The target was the bacterial large ribosomal subunit protein bL21.

Target sequence: MKYAIVESGGKQYKAVEGSAIEVDRLSNQPGDQVTLDTVLLVVEDDKVLVGKPTVKGAQVKTTVEEHIKGKKIVVFKYRPKKRIRVKTGHRQQYTRLKVDSILVE

Starting nanobody (VHH), numbered sequentially along the chain: QVQLVESGGGLVQAGGSLRLSCAASGRTSSITAMGWFRRAPGKEREFVATIVLSSGITFYTDSVKGRFTISRDHAKNTVSLQMNSLRPEDTAVYYCAAGLDDPDNDWYPELSYWGQGTRVTVSA

A model of the two together, with the target as the first chain:
Amino acid sequence: MKYAIVESGGKQYKAVEGSAIEVDRLSNQPGDQVTLDTVLLVVEDDKVLVGKPTVKGAQVKTTVEEHIKGKKIVVFKYRPKKRIRVKTGHRQQYTRLKVDSILVE
Amino acid sequence: QVQLVESGGGLVQAGGSLRLSCAASGRTSSITAMGWFRRAPGKEREFVATIVLSSGITFYTDSVKGRFTISRDHAKNTVSLQMNSLRPEDTAVYYCAAGLDDPDNDWYPELSYWGQGTRVTVSA
């Protein structure tokens, strides 16, 4: 089993080779290739590479599968001095990335 | 040039706790990460946890996440593994490991330097 811990948008994800991860929305379009190069840890069976803080030369090659909207939530904006409330519907957006390969040079 | 000595293993009932320690000696200034692996009877050695010594950032294998905590003692060049909520499946020889900053390896420290191991037995 080969996986890497990657950082994207200030969050960490476990990227397992051959699977998918859902990260915060990226500007890329479905079908685009996205390389994640902020790799903190690589594990391949009992071989473990630990970053200082990143594993230099490690890359996770992904393909954008789709953009996903999360559950709709209601967001209230409140301005105390003006006592104005604004009700806005919001859905957190995500991008699903297929993990094509984990490369270590 | 680096010696790793584990301690704290023993016999414990399921649901119990143990704390393992690993003391490093020798040329410890080159150590950039320390961690733990384990080998259960009849199985291959597997990664358990690691800590980056400079940043304190930790990583865990999924099966121990939330139950085990790796920590360091800056004053003693010692790394500990607090193991809570132990299960019979955690029965193994636990090995301390270290990654050294090697001038001939210009990429990253592999956890490739090993102690002799300490036995942990978790009874049902």

All structures and binding effects described here were predicted from computer models of the interface, and none was measured.

The first design made the edit W107Q in CDR3 of the starting nanobody, which served as the initial reference. Trp107 had rested against the target's Lys56, Gly57 and Glu105. Predicted affinity fell sharply, and the edit was dropped. The variant had no reliable binding pose, so its contacts could not be read. Glutamine apparently suited this spot poorly in the starting loop, though the reason was unclear.

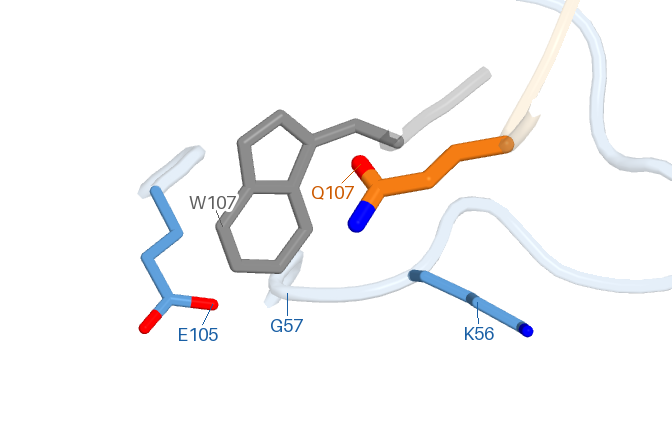
W107Q is shown with the old side chain in gray, the new one in orange and the target's Lys56, Gly57 and Glu105 in blue. Here and below, any dashes link polar atoms that lie close in one sampled model; only those that persist from model to model count as bonds in the text.

T32N+Y108L changed CDR1 and CDR3 together. Thr32 had touched the target's Lys52, while Tyr108 had lain on its Leu49, Val55 and Val104. The result was a large fall in predicted affinity, and the reference stayed. The nanobody could not be placed with confidence. Leucine is hydrophobic but lacks the reach and flat face of tyrosine, so it may have covered that patch less well, although T32N could also have contributed.

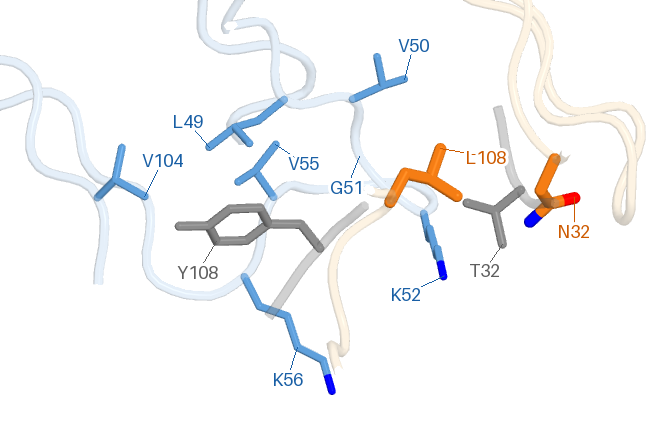
T32N+Y108L is shown near the target's Leu49, Lys52, Val55 and Val104.

W107N+Y108L replaced neighboring aromatic residues in CDR3. Trp107 had contacted the target's Lys56, Gly57 and Glu105, and Tyr108 its Leu49, Val55 and Val104. Predicted affinity dropped far below that of the reference. No dependable pose emerged. Shrinking both side chains may have left this stretch of the loop poorly supported, but the effects of the two edits could not be separated.

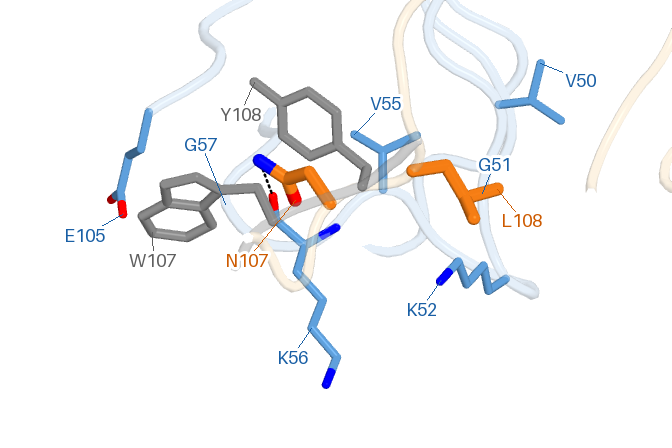
W107N+Y108L appears beside the target's Val55, Lys56, Gly57 and Glu105.

In V52Y+L111T, the nanobody's Val52 in CDR2 had only grazed the target's Val50 and Gly51. Leu111 in CDR3 had formed a backbone-to-backbone hydrogen bond with the target's Val48 and packed against its Val48 and Val50. This design lost a great deal of predicted affinity and was set aside. Its binding mode was uncertain. The short, polar threonine may have covered the valines poorly, or the bulky tyrosine may have crowded the interface.

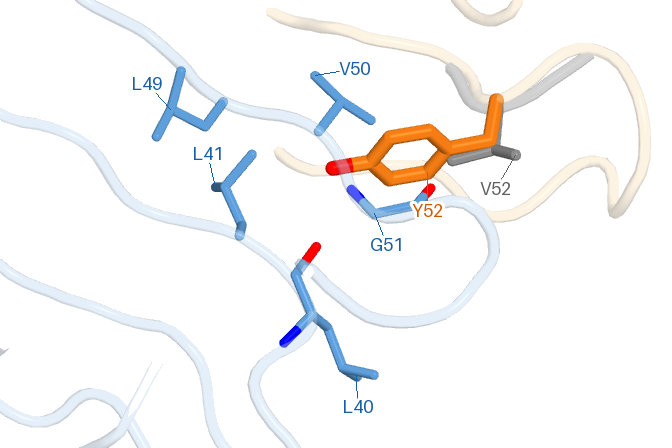
V52Y is laid onto the reference pose near the target's Leu40, Leu41, Val50 and Gly51.

D101S altered a CDR3 aspartate that had formed a salt bridge with Lys52, in a loop of the target. Predicted affinity fell steeply, so Asp101 stayed. The model gave no trustworthy placement for the variant. Serine is neutral and shorter than aspartate, and since this was the only edit, the loss of the charge pair was the likeliest cause.

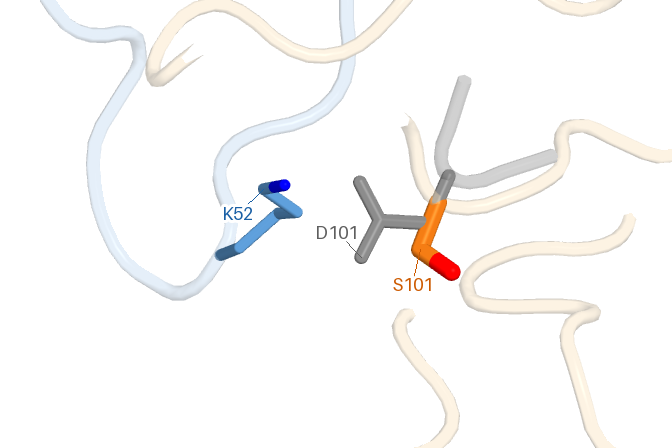
D101S is superimposed on the reference pose next to the target's Lys52.

F59M+Y108L edited residues on separate hydrophobic patches. Phe59 in CDR2 had covered the target's Ile5, Leu40 and Leu41, and Tyr108 its Leu49, Val55 and Val104. A large drop in predicted affinity followed, and neither edit was kept. The new contacts could not be assigned. Every design containing Y108L had fared badly, which cast suspicion on that edit, but it was never made alone.

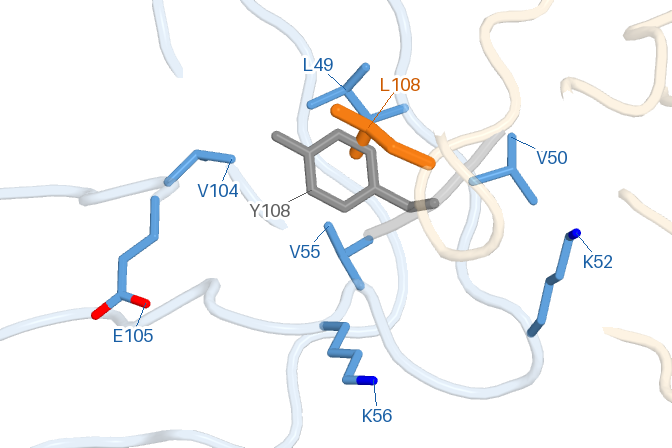
Y108L is shown among the target's Leu49, Val55 and Val104.

T50F+W107R combined edits in CDR2 and CDR3. The nanobody's Thr50 had sat against the target's Val50, and Trp107 against its Lys56, Gly57 and Glu105. Predicted affinity ended far lower, leaving the reference unchanged. No convincing complex was obtained. Phenylalanine may have been too large for the space that threonine filled, or arginine may have fitted the loop poorly.

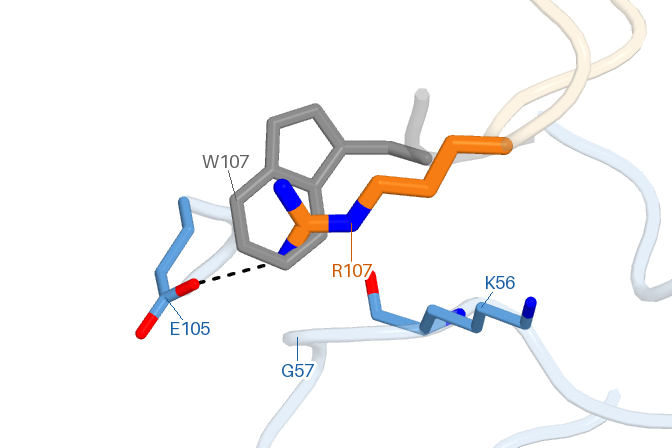
W107R appears with the target's Lys56, Gly57 and Glu105.

Y108K+E110L changed two CDR3 residues that both touched the target's Leu49. Tyr108 had also reached the target's Val55 and Val104, and Glu110 its Lys47. The pair lowered predicted affinity greatly and was discarded. The pose was too uncertain to interpret. Placing a charge on a hydrophobic patch and removing an acid from beside a lysine were both plausible costs.

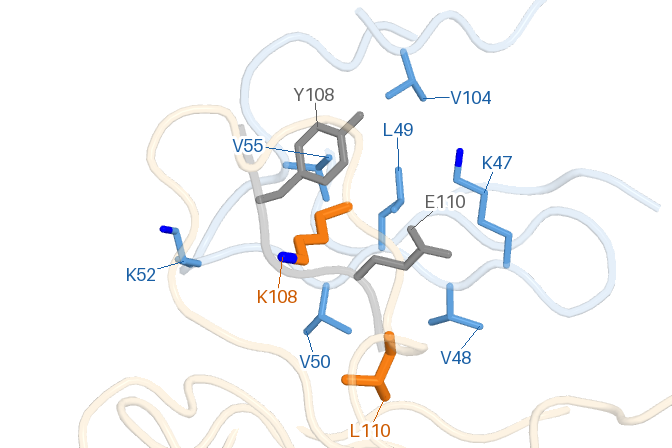
Y108K+E110L is overlaid on the reference pose by the target's Lys47, Leu49, Val55 and Val104.

P109V replaced a CDR3 proline whose backbone had hydrogen-bonded to that of the target's Val50 and which had leaned on its Lys52. Predicted affinity rose, and this design became the reference. Val109 kept both interactions, while Thr32 lost contact with the target's Lys52 and Tyr108 with its Val104. The contacts alone did not explain the gain. Valine favors an extended backbone, so it may have helped CDR3 lie along the target's strand.

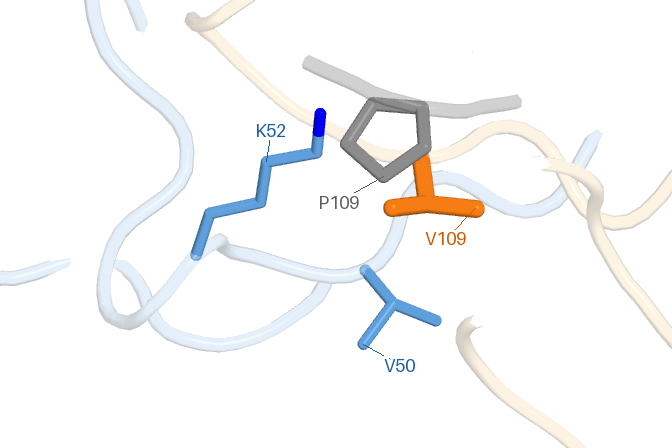
P109V is shown against the target's Val50 and Lys52.

N105Y+L111V was made in CDR3 of the new reference. Asn105 had hydrogen-bonded through its backbone to the target's Lys52, and Leu111 had paired with the backbone of the target's Val48 while covering that residue and Val50. Predicted affinity fell by a wide margin, and both edits were dropped. The variant found no well-defined pose. Valine may have been too short to fill the place of leucine, though tyrosine could also have disturbed the loop.

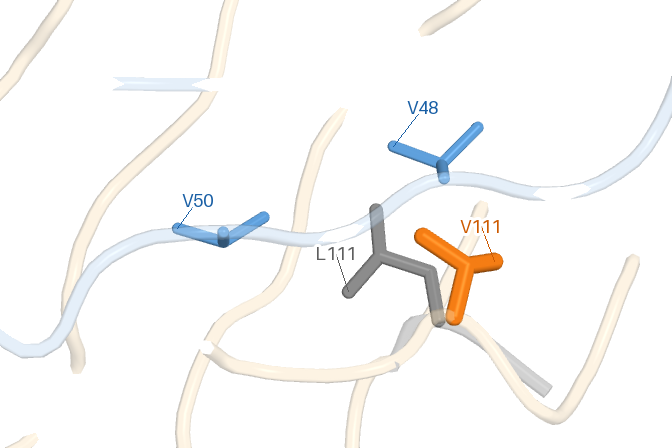
L111V is laid onto the reference pose beside the target's Val48 and Val50.

W107K edited the CDR3 tryptophan, which in the reference carrying Val109 had packed against the target's Lys56 and shared a backbone hydrogen bond with it. The edit raised predicted affinity and joined P109V in the reference. Lys107 preserved both the bond and the packing, so an aromatic ring was evidently dispensable here, perhaps because the long carbon chain of lysine offered enough surface. The contacts did not show why lysine did better. Glutamine, asparagine and arginine had been tried with Pro109 in place, so the surrounding loop may have mattered.

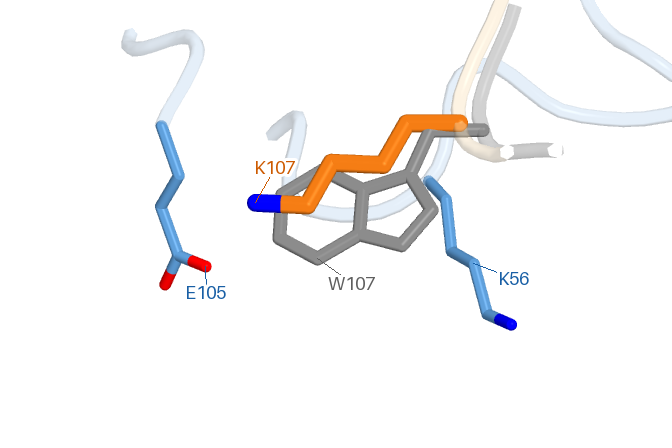
W107K appears near the target's Lys56 and Glu105.

L111Q changed only the CDR3 leucine that had lain across the target's Val48 and Val50 and bonded to the backbone of Val48. Predicted affinity fell heavily, and Leu111 was retained. Gln111 still made the backbone hydrogen bond but no longer packed against either valine, and the framework's Phe47 lost contact with the target's Ile5. This suggested that backbone pairing was insufficient at this position without a hydrophobic side chain.

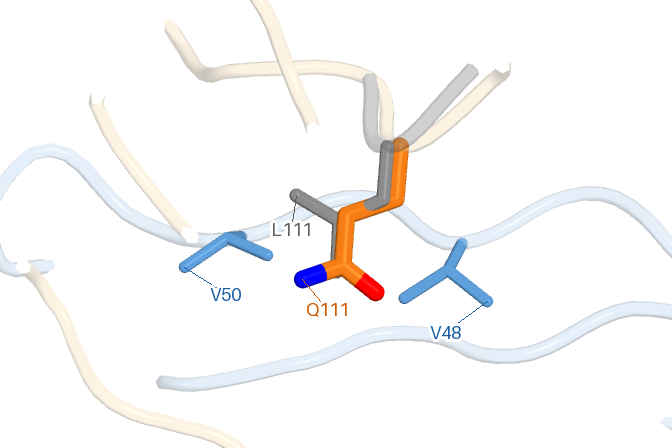
L111Q is shown facing the target's Val48 and Val50.

K107Y+Y108A altered adjacent CDR3 positions. Lys107 had held the target's Lys56 through packing and a backbone bond, and Tyr108 had covered its Leu49 and Val55. Predicted affinity went down, so the reference stood. Tyr107 kept both interactions with Lys56, whereas Ala108 reached only Val55. In the framework, Phe37 gained contact with the target's Asp46, Phe47 traded the target's Ile5 for its Val43 and Val48, and Trp114 left Val48. Reduced cover of Leu49 was a plausible cause, though the design did not isolate it.

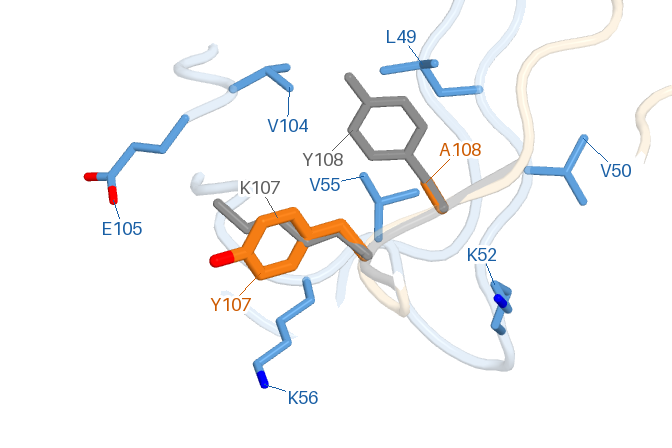
K107Y+Y108A appears alongside the target's Leu49, Val55 and Lys56.

D106N neutralized a CDR3 aspartate that had made only glancing contact with the target's Lys52 and Lys56. Predicted affinity was essentially unchanged, and the edit was not carried forward. Asn106 just brushed Lys52. Despite the nearby lysines, the negative charge seemed to contribute little in this reference.

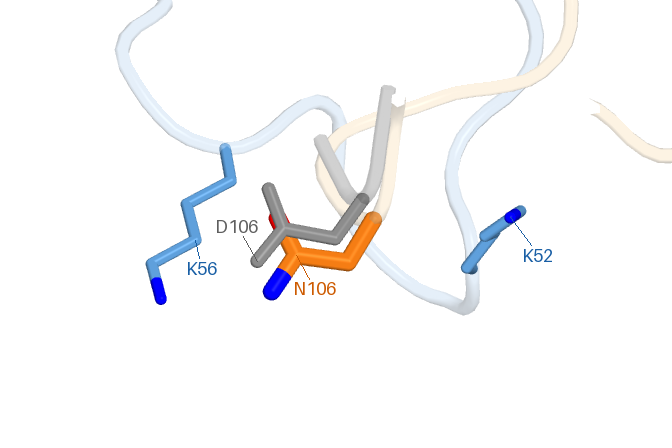
D106N is shown with the target's Lys52 and Lys56.

A33Y+D106P involved Ala33 in CDR1, which had touched the target's Val50, and Asp106 in CDR3, at the fringe of its Lys52 and Lys56. This design lowered predicted affinity and was not kept. Tyr33 still met Val50 and added a hydrogen bond to the backbone of the target's Gly51, while Pro106 lightly touched Lys52. These contacts did not account for the fall. Proline may have strained the loop, or the tyrosine may have been costly to accommodate.

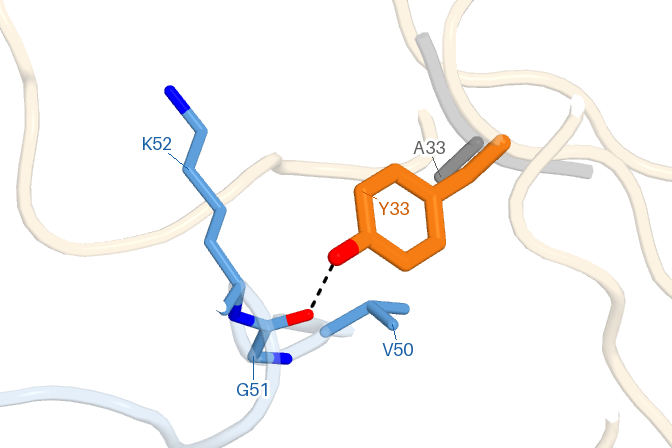
A33Y appears next to the target's Val50, Gly51 and Lys52.

I57E+L111D put acids in CDR2 and CDR3. The nanobody's Ile57 had scarcely reached the target's Pro53, while Leu111 had bonded to the backbone of its Val48 and packed against Val48 and Val50. Predicted affinity sank far below that of the reference, which was retained. No credible pose was found. Burying a carboxylate against valines is unfavorable, a likely cost that agreed with L111Q, although I57E may have added to it.

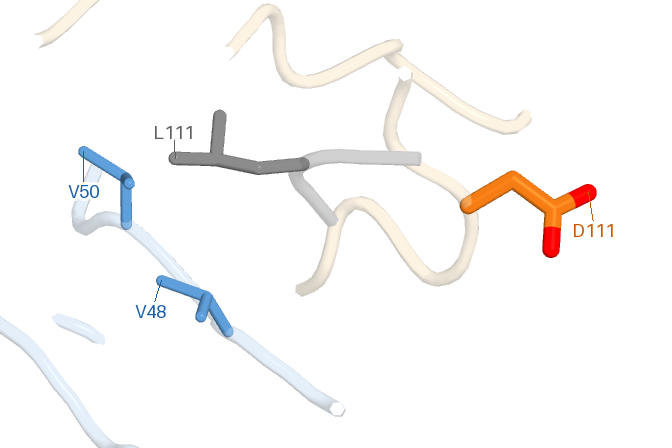
L111D is superimposed on the reference pose at the target's Val48 and Val50.

T32Y+F59I changed Thr32 in CDR1, which by then had no consistent target contact, and Phe59 in CDR2, which had rested on the target's Leu40. Predicted affinity rose, and both edits entered the reference. Tyr32 hydrogen-bonded to the backbone of the target's Gly51 and lay against its Lys52, while Ile59 reached its Ile5 as well as Leu40. Elsewhere, the nanobody's Glu44 gained a hydrogen bond to the backbone of the target's Met1, the Asp102 backbone bonded to the target's Lys52, and Asp106 formed a salt bridge with its Lys56. The pair probably seated the nanobody more snugly, but neither edit could be credited alone.

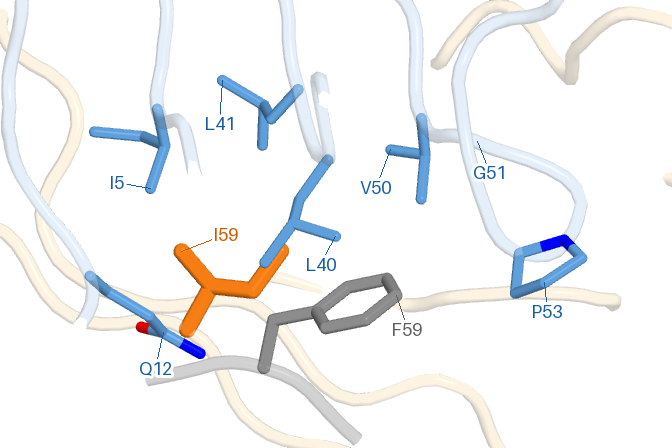
F59I is shown among the target's Ile5, Leu40 and Leu41.

That design, carrying T32Y+F59I+W107K+P109V, was the best of the series. Its interface was modelled with confidence, and its predicted affinity was far above that of the starting nanobody.

Final sequence: QVQLVESGGGLVQAGGSLRLSCAASGRTSSIYAMGWFRRAPGKEREFVATIVLSSGITIYTDSVKGRFTISRDHAKNTVSLQMNSLRPEDTAVYYCAAGLDDPDNDKYVELSYWGQGTRVTVSA

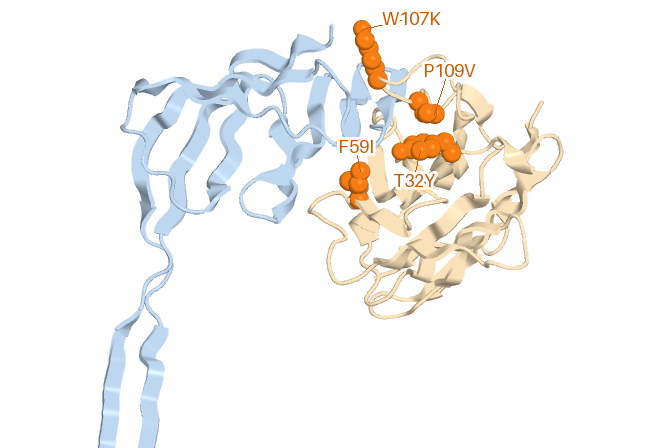
The final complex is shown with the target in pale blue, the nanobody in pale orange and the side chains that differ from the start as orange spheres.

Overall, the predictions favored a CDR3 that paired its backbone with the target's Val48, Val50 and Lys56, through nanobody positions 111, 109 and 107 respectively. Position 111 did best with a hydrophobic leucine over the two valines, position 109 preferred valine to proline, and position 107 preferred lysine to tryptophan once Val109 was present. An acid at 101 was favored opposite the target's Lys52. Evidence from paired edits also supported tyrosine at 108 over the target's Leu49 and Val55, tyrosine at 32 by its Gly51 and Lys52, and isoleucine at 59 on its Ile5 and Leu40. The unedited framework added Phe37, Phe47 and Trp114 on the target's strands and Arg45 opposite its Asp46.

The predictions argued most clearly against a polar side chain at 111, serine in place of Asp101, and glutamine at 107 in the starting loop. With less certainty, they disfavored removing the ring at 108, shortening Leu111, placing proline at 106, and adding bulky aromatics at nanobody positions 33, 50, 52 or 105.